The target was a carrier domain-containing protein from Actinomycetes.

Target sequence: MLTNTPTARIIEEEIRVLLADTLDDDPIGPDDRFGDLGLNSLMLARLVIALEDETGLDPFSGDTSIVDVHTVGDLVGAYERALASRDEQPEPTEDAS

Starting binder sequence: SRLMELFRRLSELIDEFEEELEVPEFELERDPKTGRAYLDIEIRMKKRPEEIRKYRIRPGRIEIIYGSPPPEEIRPVFDLILRIVEAAN

Predicted structure:
Amino acid sequence: MLTNTPTARIIEEEIRVLLADTLDDDPIGPDDRFGDLGLNSLMLARLVIALEDETGLDPFSGDTSIVDVHTVGDLVGAYERALASRDEQPEPTEDAS
Amino acid sequence: SRLMELFRRLSELIDEFEEELEVPEFELERDPKTGRAYLDIEIRMKKRPEEIRKYRIRPGRIEIIYGSPPPEEIRPVFDLILRIVEAAN
Repeated sequence: MLTNTPTARIIEEEIRVLLADTLDDDPIGPDDRFGDLGLNSLMLARLVIALEDETGLDPFSGDTSIVDVHTVGDLVGAYERALASRDEQPEPTEDAS
Repeated sequence: SRLMELFRRLSELIDEFEEELEVPEFELERDPKTGRAYLDIEIRMKKRPEEIRKYRIRPGRIEIIYGSPPPEEIRPVFDLILRIVEAAN
């Protein structure tokens, strides 16, 4: 069972949108593998693209690679870590003139 | 990230080829022996739906696993996938 955070809920909703015709109303848990849910790498990439557009976060710019995301919990964890880092360190203005 | 920027471009490019190419099935995976990323892709052209083509893409190389060589008409898709595999490594 996924944690009941705003990030986890957004991710679950997007997965259900992508898999609407193939996914029951059964709970999505953190140990569910994307492949077992029917989500190939293109669909996973599209999910992450949609999440980036919605949240403004890019958790894969640091230590975590999307290649290593295998379960729903992996993805939720990546986004929650990115969110936590953003809240503790305001983004520097690196390209401001 | 650069990898996610390339995936965004790939998603858009696949949509541009919607009339010619069925949505491909691909998996970006890590070789457990070497730690290097590679991409396996299966494609089906809408004009030849009975023919499934499968490729394994490594940095700088496209290996034909099954079927004919990559169709020239969707060459930009394969060019972008080569860049994705490079960026994943």

All structures and all effects on binding described here were computed by prediction, and none was measured.

Applied to the starting design, which served as the initial running best, the binder mutation p.Ile14Val was predicted to disfavor binding. Ile14, in the binder's first helix, had rested against target Leu42, whereas valine made no steady contact with the target. Binder Glu27 also lost its contact with target Asn40. Valine is one carbon shorter than isoleucine and probably could not reach the leucine. The mutation was not kept.

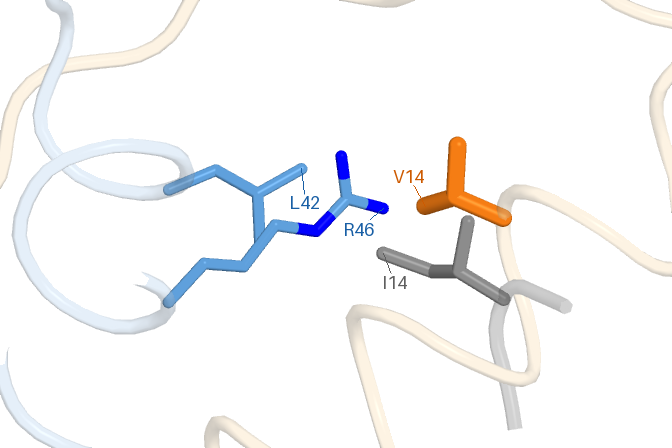
The p.Ile14Val site with target Leu42 and Arg46, showing the old side chain in gray, the new one in orange and target residues in blue. Throughout, dashed lines are the polar contacts of just the one model drawn; the text follows the consensus of the predictions, so the two can differ.

The p.Arg30Lys variant, set against the running best, was a far weaker predicted binder. Arg30, in the binder's first strand, had lain against target Val67 and formed a salt bridge with target Asp68. With lysine, the complex could not be modelled with confidence, so no new contacts could be assigned. Because lysine retains the positive charge, the result suggested that arginine's longer reach or its flat guanidinium group, which can donate several hydrogen bonds, also mattered. Arg30 was retained.

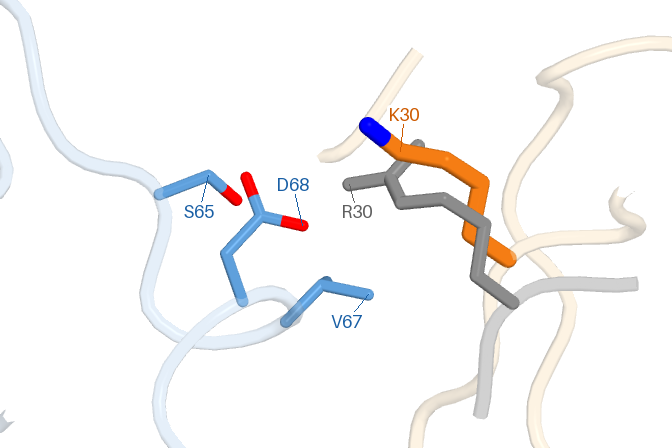
The p.Arg30Lys site with target Ser65, Val67 and Asp68.

The p.Met4Phe variant appeared in the predictions to bind less strongly than the running best. Met4, in the first helix, had occupied a hydrophobic patch formed by target Val48, Phe60 and Ile66. Phenylalanine kept these contacts and reached target Ile49 as well. However, binder Ser1 parted from target Ser61, binder Ile14 parted from target Leu42, and the backbone hydrogen bond between binder Phe26 and target Ser41 was lost. The rigid ring may have shifted the binder where flexible methionine had adapted to the patch. The mutation was discarded.

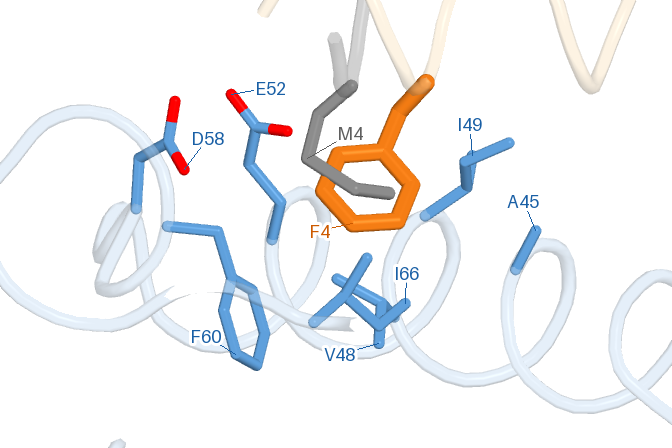
The p.Met4Phe site with target Ala45, Val48, Ile49, Glu52, Asp58, Phe60 and Ile66.

Applied to the running best, p.Arg8Ile was predicted to disfavor binding strongly. Arg8, one helical turn beyond Met4, had touched target Ile49 while forming salt bridges with target Glu52 and Asp53. Isoleucine preserved only the contact with Ile49, and binder Glu27 lost its interactions with target Asn40 and Ser41. Hydrophobic contact alone apparently could not replace charge pairing with this acidic part of the target, and Arg8 stayed.

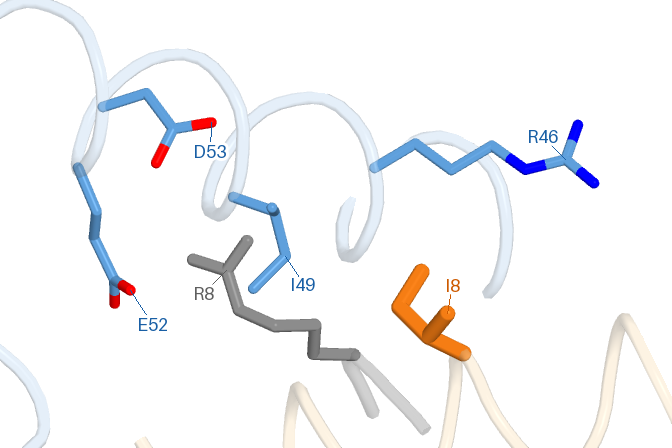
The p.Arg8Ile site with target Arg46, Ile49, Glu52 and Asp53.

Set against the running best, the p.Arg8Asp variant was a much weaker binder in the model. Aspartate still touched target Ile49, but the salt bridges were gone and a negative charge now lay near target Glu52 and Asp53, where repulsion was likely. The helix settled differently: binder Met4 exchanged target Phe60 for Ala45, binder Phe7 and Ser11 met target Leu42, and binder Ser1 left target Asp58 and Ser61. The new contacts did not appear to compensate, and the variant was dropped.

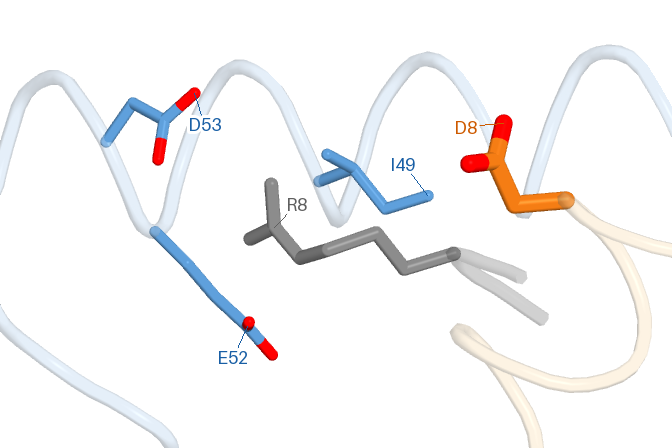
The p.Arg8Asp site with target Ile49, Glu52 and Asp53.

The p.Arg30Glu variant was expected to bind far less strongly than the running best. As with lysine, no reliable arrangement of the complex emerged. Glutamate could not reproduce the salt bridge from Arg30 to target Asp68 and might have repelled that residue. Since preserving and reversing the charge were both costly, the position seemed to depend on arginine's shape as well as its charge. Arg30 was again retained.

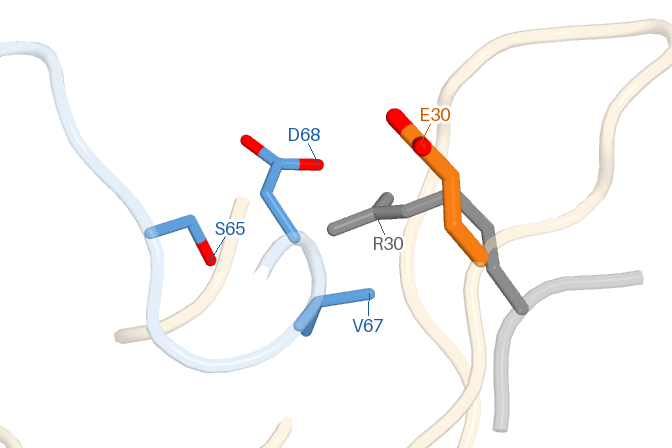
The p.Arg30Glu site with target Ser65, Val67 and Asp68.

Applied to the running best, p.Leu3Phe disfavored predicted binding. Leu3, near the start of the first helix, had contacted target Ile66, and phenylalanine did the same. Its neighbors rearranged, however: binder Met4 lost target Ile66 and gained Ile49, while binder Phe7 came into contact with Ile66. The larger side chain may have crowded this corner and displaced methionine from its preferred seat. The mutation was not adopted.

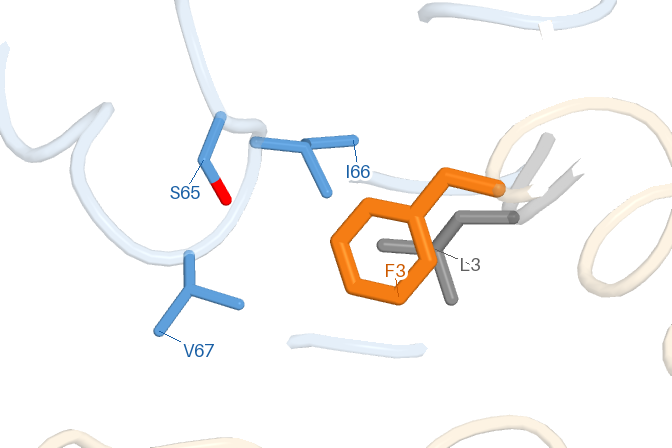
The p.Leu3Phe site with target Ser65, Ile66 and Val67.

The p.Phe7Tyr variant was a weaker predicted binder than the running best. Phe7, in the first helix, had sat against target Ala45, and tyrosine kept that contact while extending to target Ile66. Along the binder's first strand, Phe26 remained hydrogen-bonded to target Ser41 but no longer backbone to backbone, Leu28 lost its hydrogen bond to Ser41, and Glu27 drew away from target Asn40. Accommodating a hydroxyl in these largely nonpolar surroundings may have disturbed the strand. Phe7 was kept.

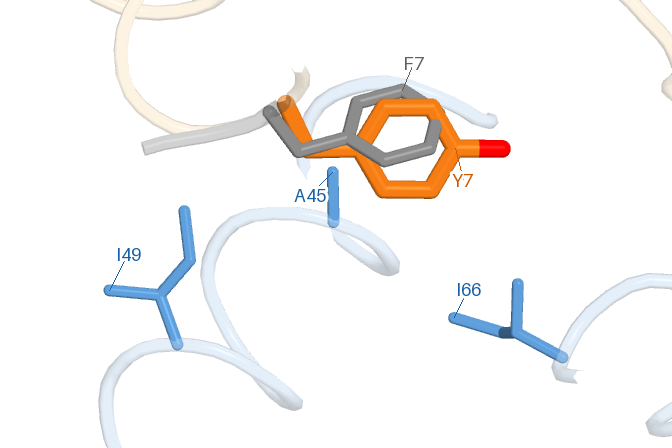
The p.Phe7Tyr site with target Ala45, Ile49 and Ile66.

According to the predictions, the p.Ile43Val variant bound more strongly than the running best. Position 43 lay in the binder's second strand, and neither isoleucine nor valine made steady contact with the target. The contacts therefore did not explain the gain, although a slightly smaller side chain might have altered the binder's internal packing. This variant became the running best.

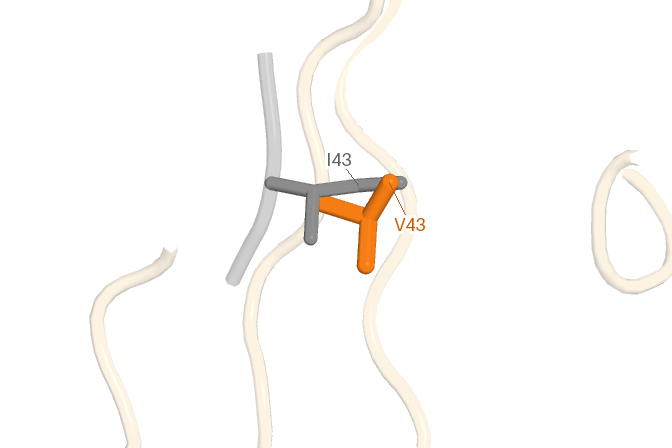
The p.Ile43Val site, with no target residue close enough to be drawn.

Applied to the new running best, p.Glu12Arg was predicted to favor binding. Neither residue at this position in the first helix engaged the target steadily. Elsewhere, binder Ser1 lost contact with target Ser61, as did binder Ala37 with target Val67, so the contacts offered no explanation. Replacing a negative charge with a positive one may have improved long-range attraction to this acidic target. The mutation was carried forward with p.Ile43Val.

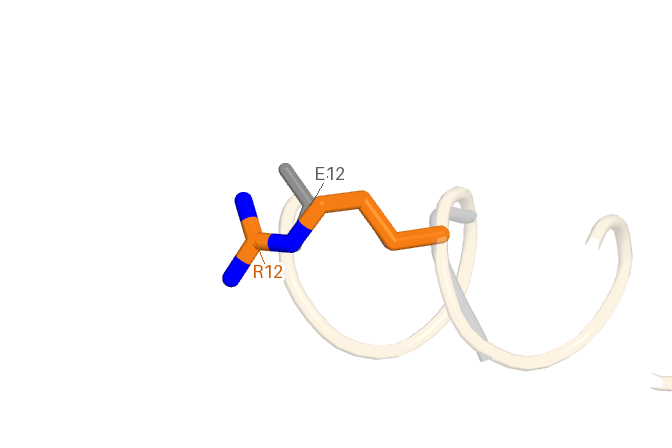
The p.Glu12Arg site, with no target residue near enough to be shown.

The p.Leu28Asn variant, set against the running best, was a far weaker binder in the model. Leu28, in the first strand, had formed a hydrogen bond to target Ser41 through its backbone and leaned on target Val67. Asparagine maintained both interactions, but binder Arg30 lost Val67, while binder Ser1 regained target Ser61 and binder Phe7 reached target Ile66. These shifts hardly accounted for the size of the effect. More plausibly, a polar amide was a poor partner for the nonpolar valine even when the two touched. Leu28 was retained.

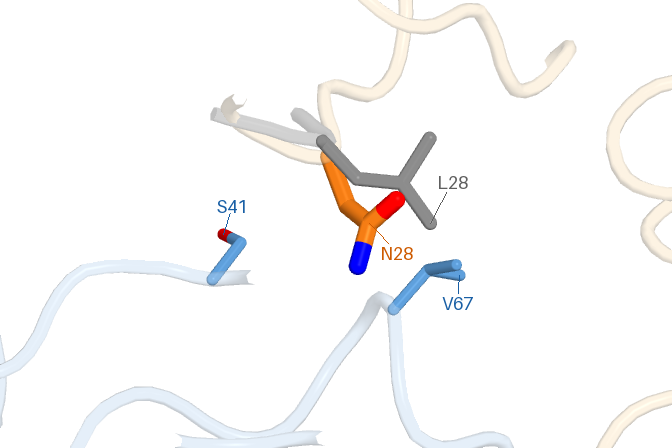
The p.Leu28Asn site with target Ser41 and Val67.

The p.Asp40Asn variant appeared to have about the same predicted binding strength as the running best. Binder position 40, in the second strand, had no steady contact with the target as either aspartate or asparagine. Unlike the charge change at position 12, removing this negative charge brought no clear benefit, which suggested that any electrostatic gain depended on location. The running best was unchanged.

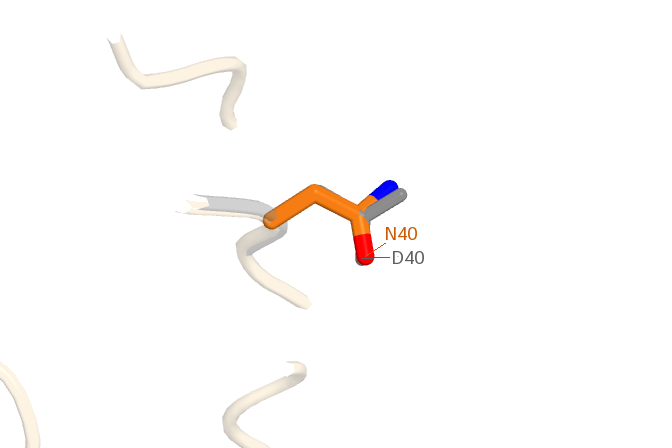
The binder's p.Asp40Asn site, with no target residue close enough to be drawn.

Applied to the running best, p.Asp15Gln strongly disfavored predicted binding. Asp15, in the first helix, had formed a salt bridge with target Arg46, whereas neutral glutamine found no steady partner. Binder Ser11 also lost its backbone hydrogen bond to Arg46, binder Arg8 lost its salt bridge to target Glu52, and binder Met4 traded target Phe60 for Ala45. Renewed contact between binder Ala37 and target Val67 did not offset these losses. The pairing of Asp15 with Arg46 probably helped to position the whole helix, and Asp15 was kept.

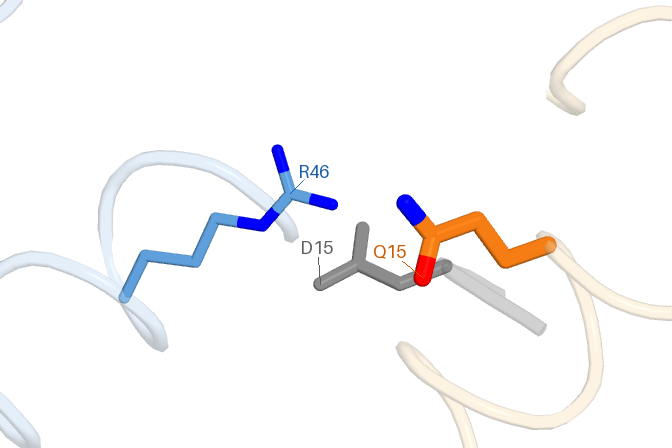
The p.Asp15Gln site with target Arg46.

Compared with the running best, the p.Phe26Tyr variant was a much weaker predicted binder. Phe26, in the first strand, had contacted target Ser41 and Leu42 and shared a backbone hydrogen bond with Ser41, and tyrosine preserved all of this. The losses fell on the binder's helix, where Ile14 left target Leu42 and Ser11 lost its backbone hydrogen bond to target Arg46. The added hydroxyl may have been hard to bury where helix, strand and target met. The mutation was discarded.

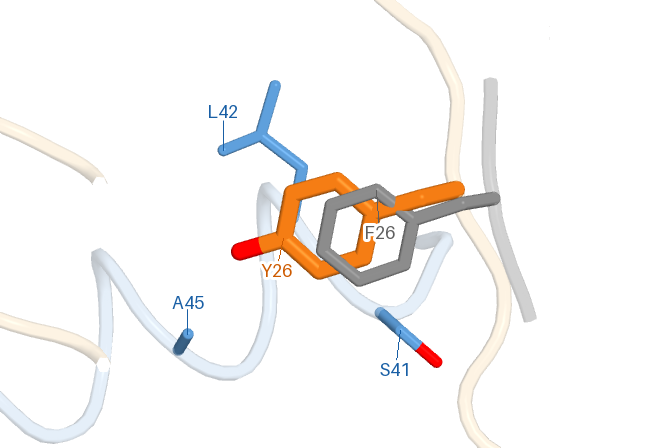
The p.Phe26Tyr site with target Ser41, Leu42 and Ala45.

The p.Arg8Ile variant, now carrying p.Glu12Arg/p.Ile43Val as its background, was expected to bind far less strongly than the running best. Isoleucine again touched target Ile49 but could not pair with Glu52 or Asp53. Binder Met4 moved from target Phe60 toward Ala45 and Ile49, and binder Ser11 met target Leu42, while binder Ser1 and Leu3 lost target Asp58 and Ile66, respectively. The new Arg12, one turn away, apparently could not stand in for Arg8, which was retained.

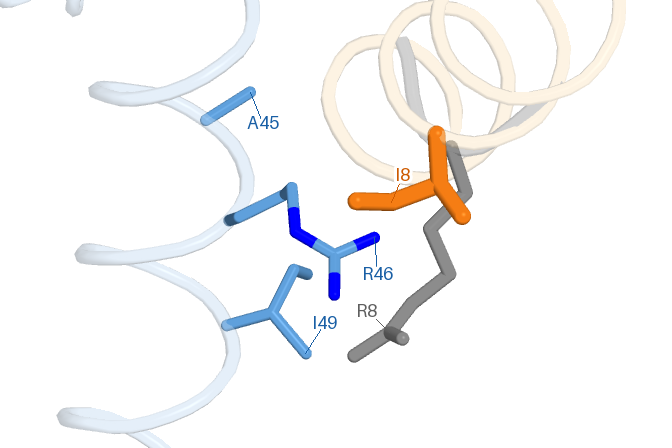
The p.Arg8Ile site with target Ala45, Arg46 and Ile49, the old binder being superimposed on the new pose.

Applied to the running best, p.Glu27Asp was predicted to disfavor binding. Glu27, in the first strand, had contacted target Asn40 and formed a hydrogen bond with target Ser41. Aspartate only grazed these residues, although binder Ser1 recovered its contact with target Ser61. With the charge unchanged, the shorter reach was the likely cause, and Glu27 stayed.

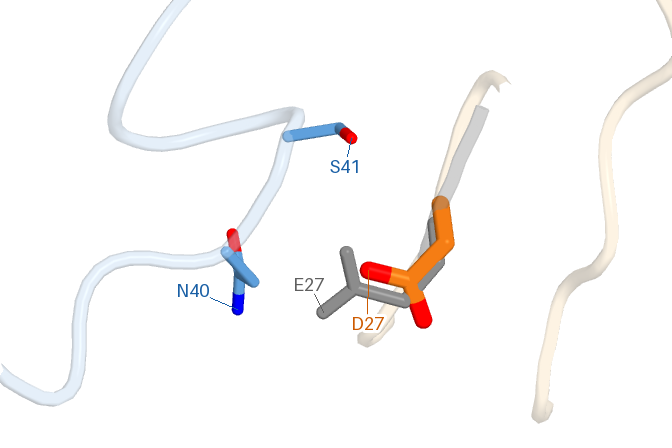
The p.Glu27Asp site with target Asn40 and Ser41.

The p.Tyr66Arg variant, set against the running best, was a roughly equivalent binder in the model. Binder position 66 lay in the fourth strand, and neither side chain made steady contact with the target. As at binder position 40, making the charge more positive away from the interface had little effect. The mutation was not carried forward.

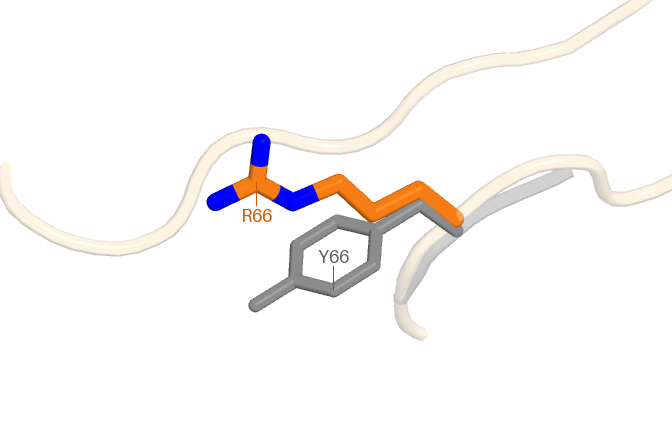
The binder's p.Tyr66Arg site, with no target residue near enough to be shown.

The p.Leu3Thr variant appeared in the predictions to bind more strongly than the running best. Leu3 had rested on target Ile66, which the smaller threonine only brushed. Other binder residues gained contacts: Ser1 with target Phe60, Met4 with target Ala45, and Ala37 with target Val67. Together with the result for phenylalanine, this suggested that less bulk at position 3 let the surrounding residues settle more closely against the target. The variant became the running best.

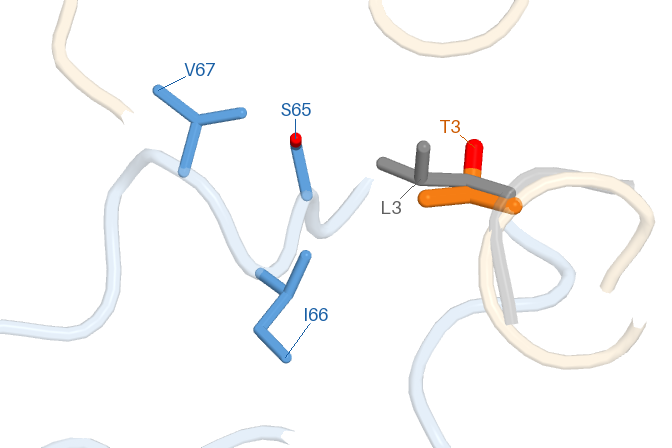
The p.Leu3Thr site with target Ser65, Ile66 and Val67.

Applied to the running best, p.Leu28Asp strongly disfavored predicted binding. No dependable model of the complex was obtained, so the fate of Leu28's contacts with target Ser41 and Val67 could not be determined. Aspartate, like asparagine, would have placed a polar group against the valine, with the added cost of partly burying a charge. Leu28 was retained.

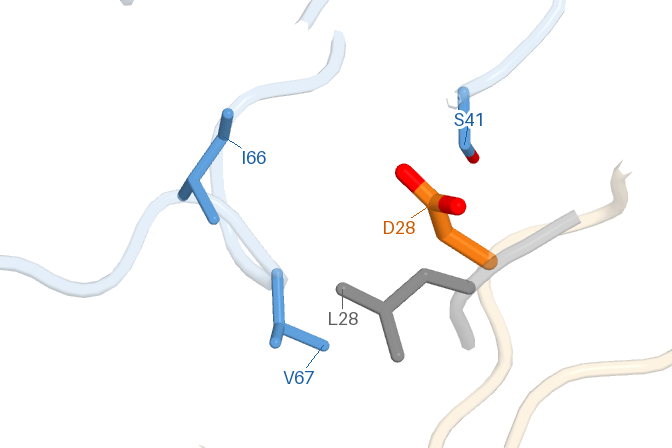
The p.Leu28Asp site with target Ser41, Ile66 and Val67, the variant being superimposed on the earlier design's pose.

The best design overall was p.Leu3Thr/p.Glu12Arg/p.Ile43Val. Its interface was modelled with confidence, and it was predicted to bind far better than the starting design.

Final binder sequence: SRTMELFRRLSRLIDEFEEELEVPEFELERDPKTGRAYLDIEVRMKKRPEEIRKYRIRPGRIEIIYGSPPPEEIRPVFDLILRIVEAAN

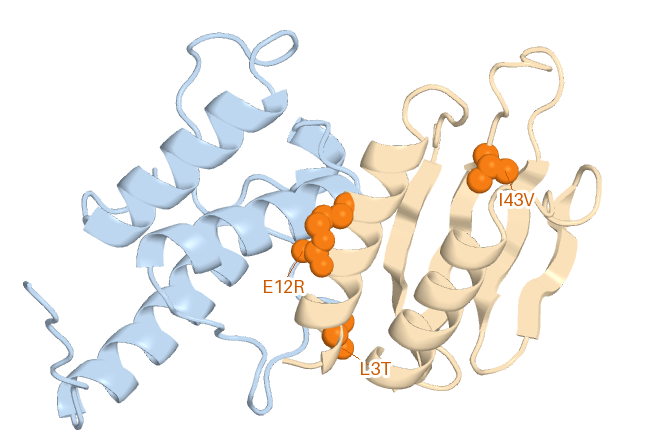
The whole final complex, with the target in pale blue, the binder in pale orange and the side chains that differ from the start as orange spheres.

For this target, the predictions favored an interface carried by the binder's first helix and first strand, with hydrophobic contacts flanked by specific charge pairs. The charged positions called for Arg8 opposite target Glu52 and Asp53, Asp15 opposite target Arg46, and Arg30 opposite target Asp68, where even lysine was a poor substitute. The hydrophobic positions favored flexible Met4 against target Ala45, Val48, Phe60 and Ile66, Phe7 against target Ala45, Ile14 and Phe26 against target Leu42, and Leu28 against target Val67. Polar contacts completed the fit, with binder Ser11 hydrogen-bonded to target Arg46, the backbone of binder Phe26 and Leu28 bonded to target Ser41, and binder Glu27 reaching target Asn40.

The predictions argued against removing or reversing the paired charges, shortening binder residue 14 or 27, adding a hydroxyl at 7 or 26, placing a polar side chain at 28, or introducing an aromatic ring at 3 or 4. The gains came instead from the margins: a small threonine at position 3, and Arg12 and Val43, neither of which made steady contact with the target.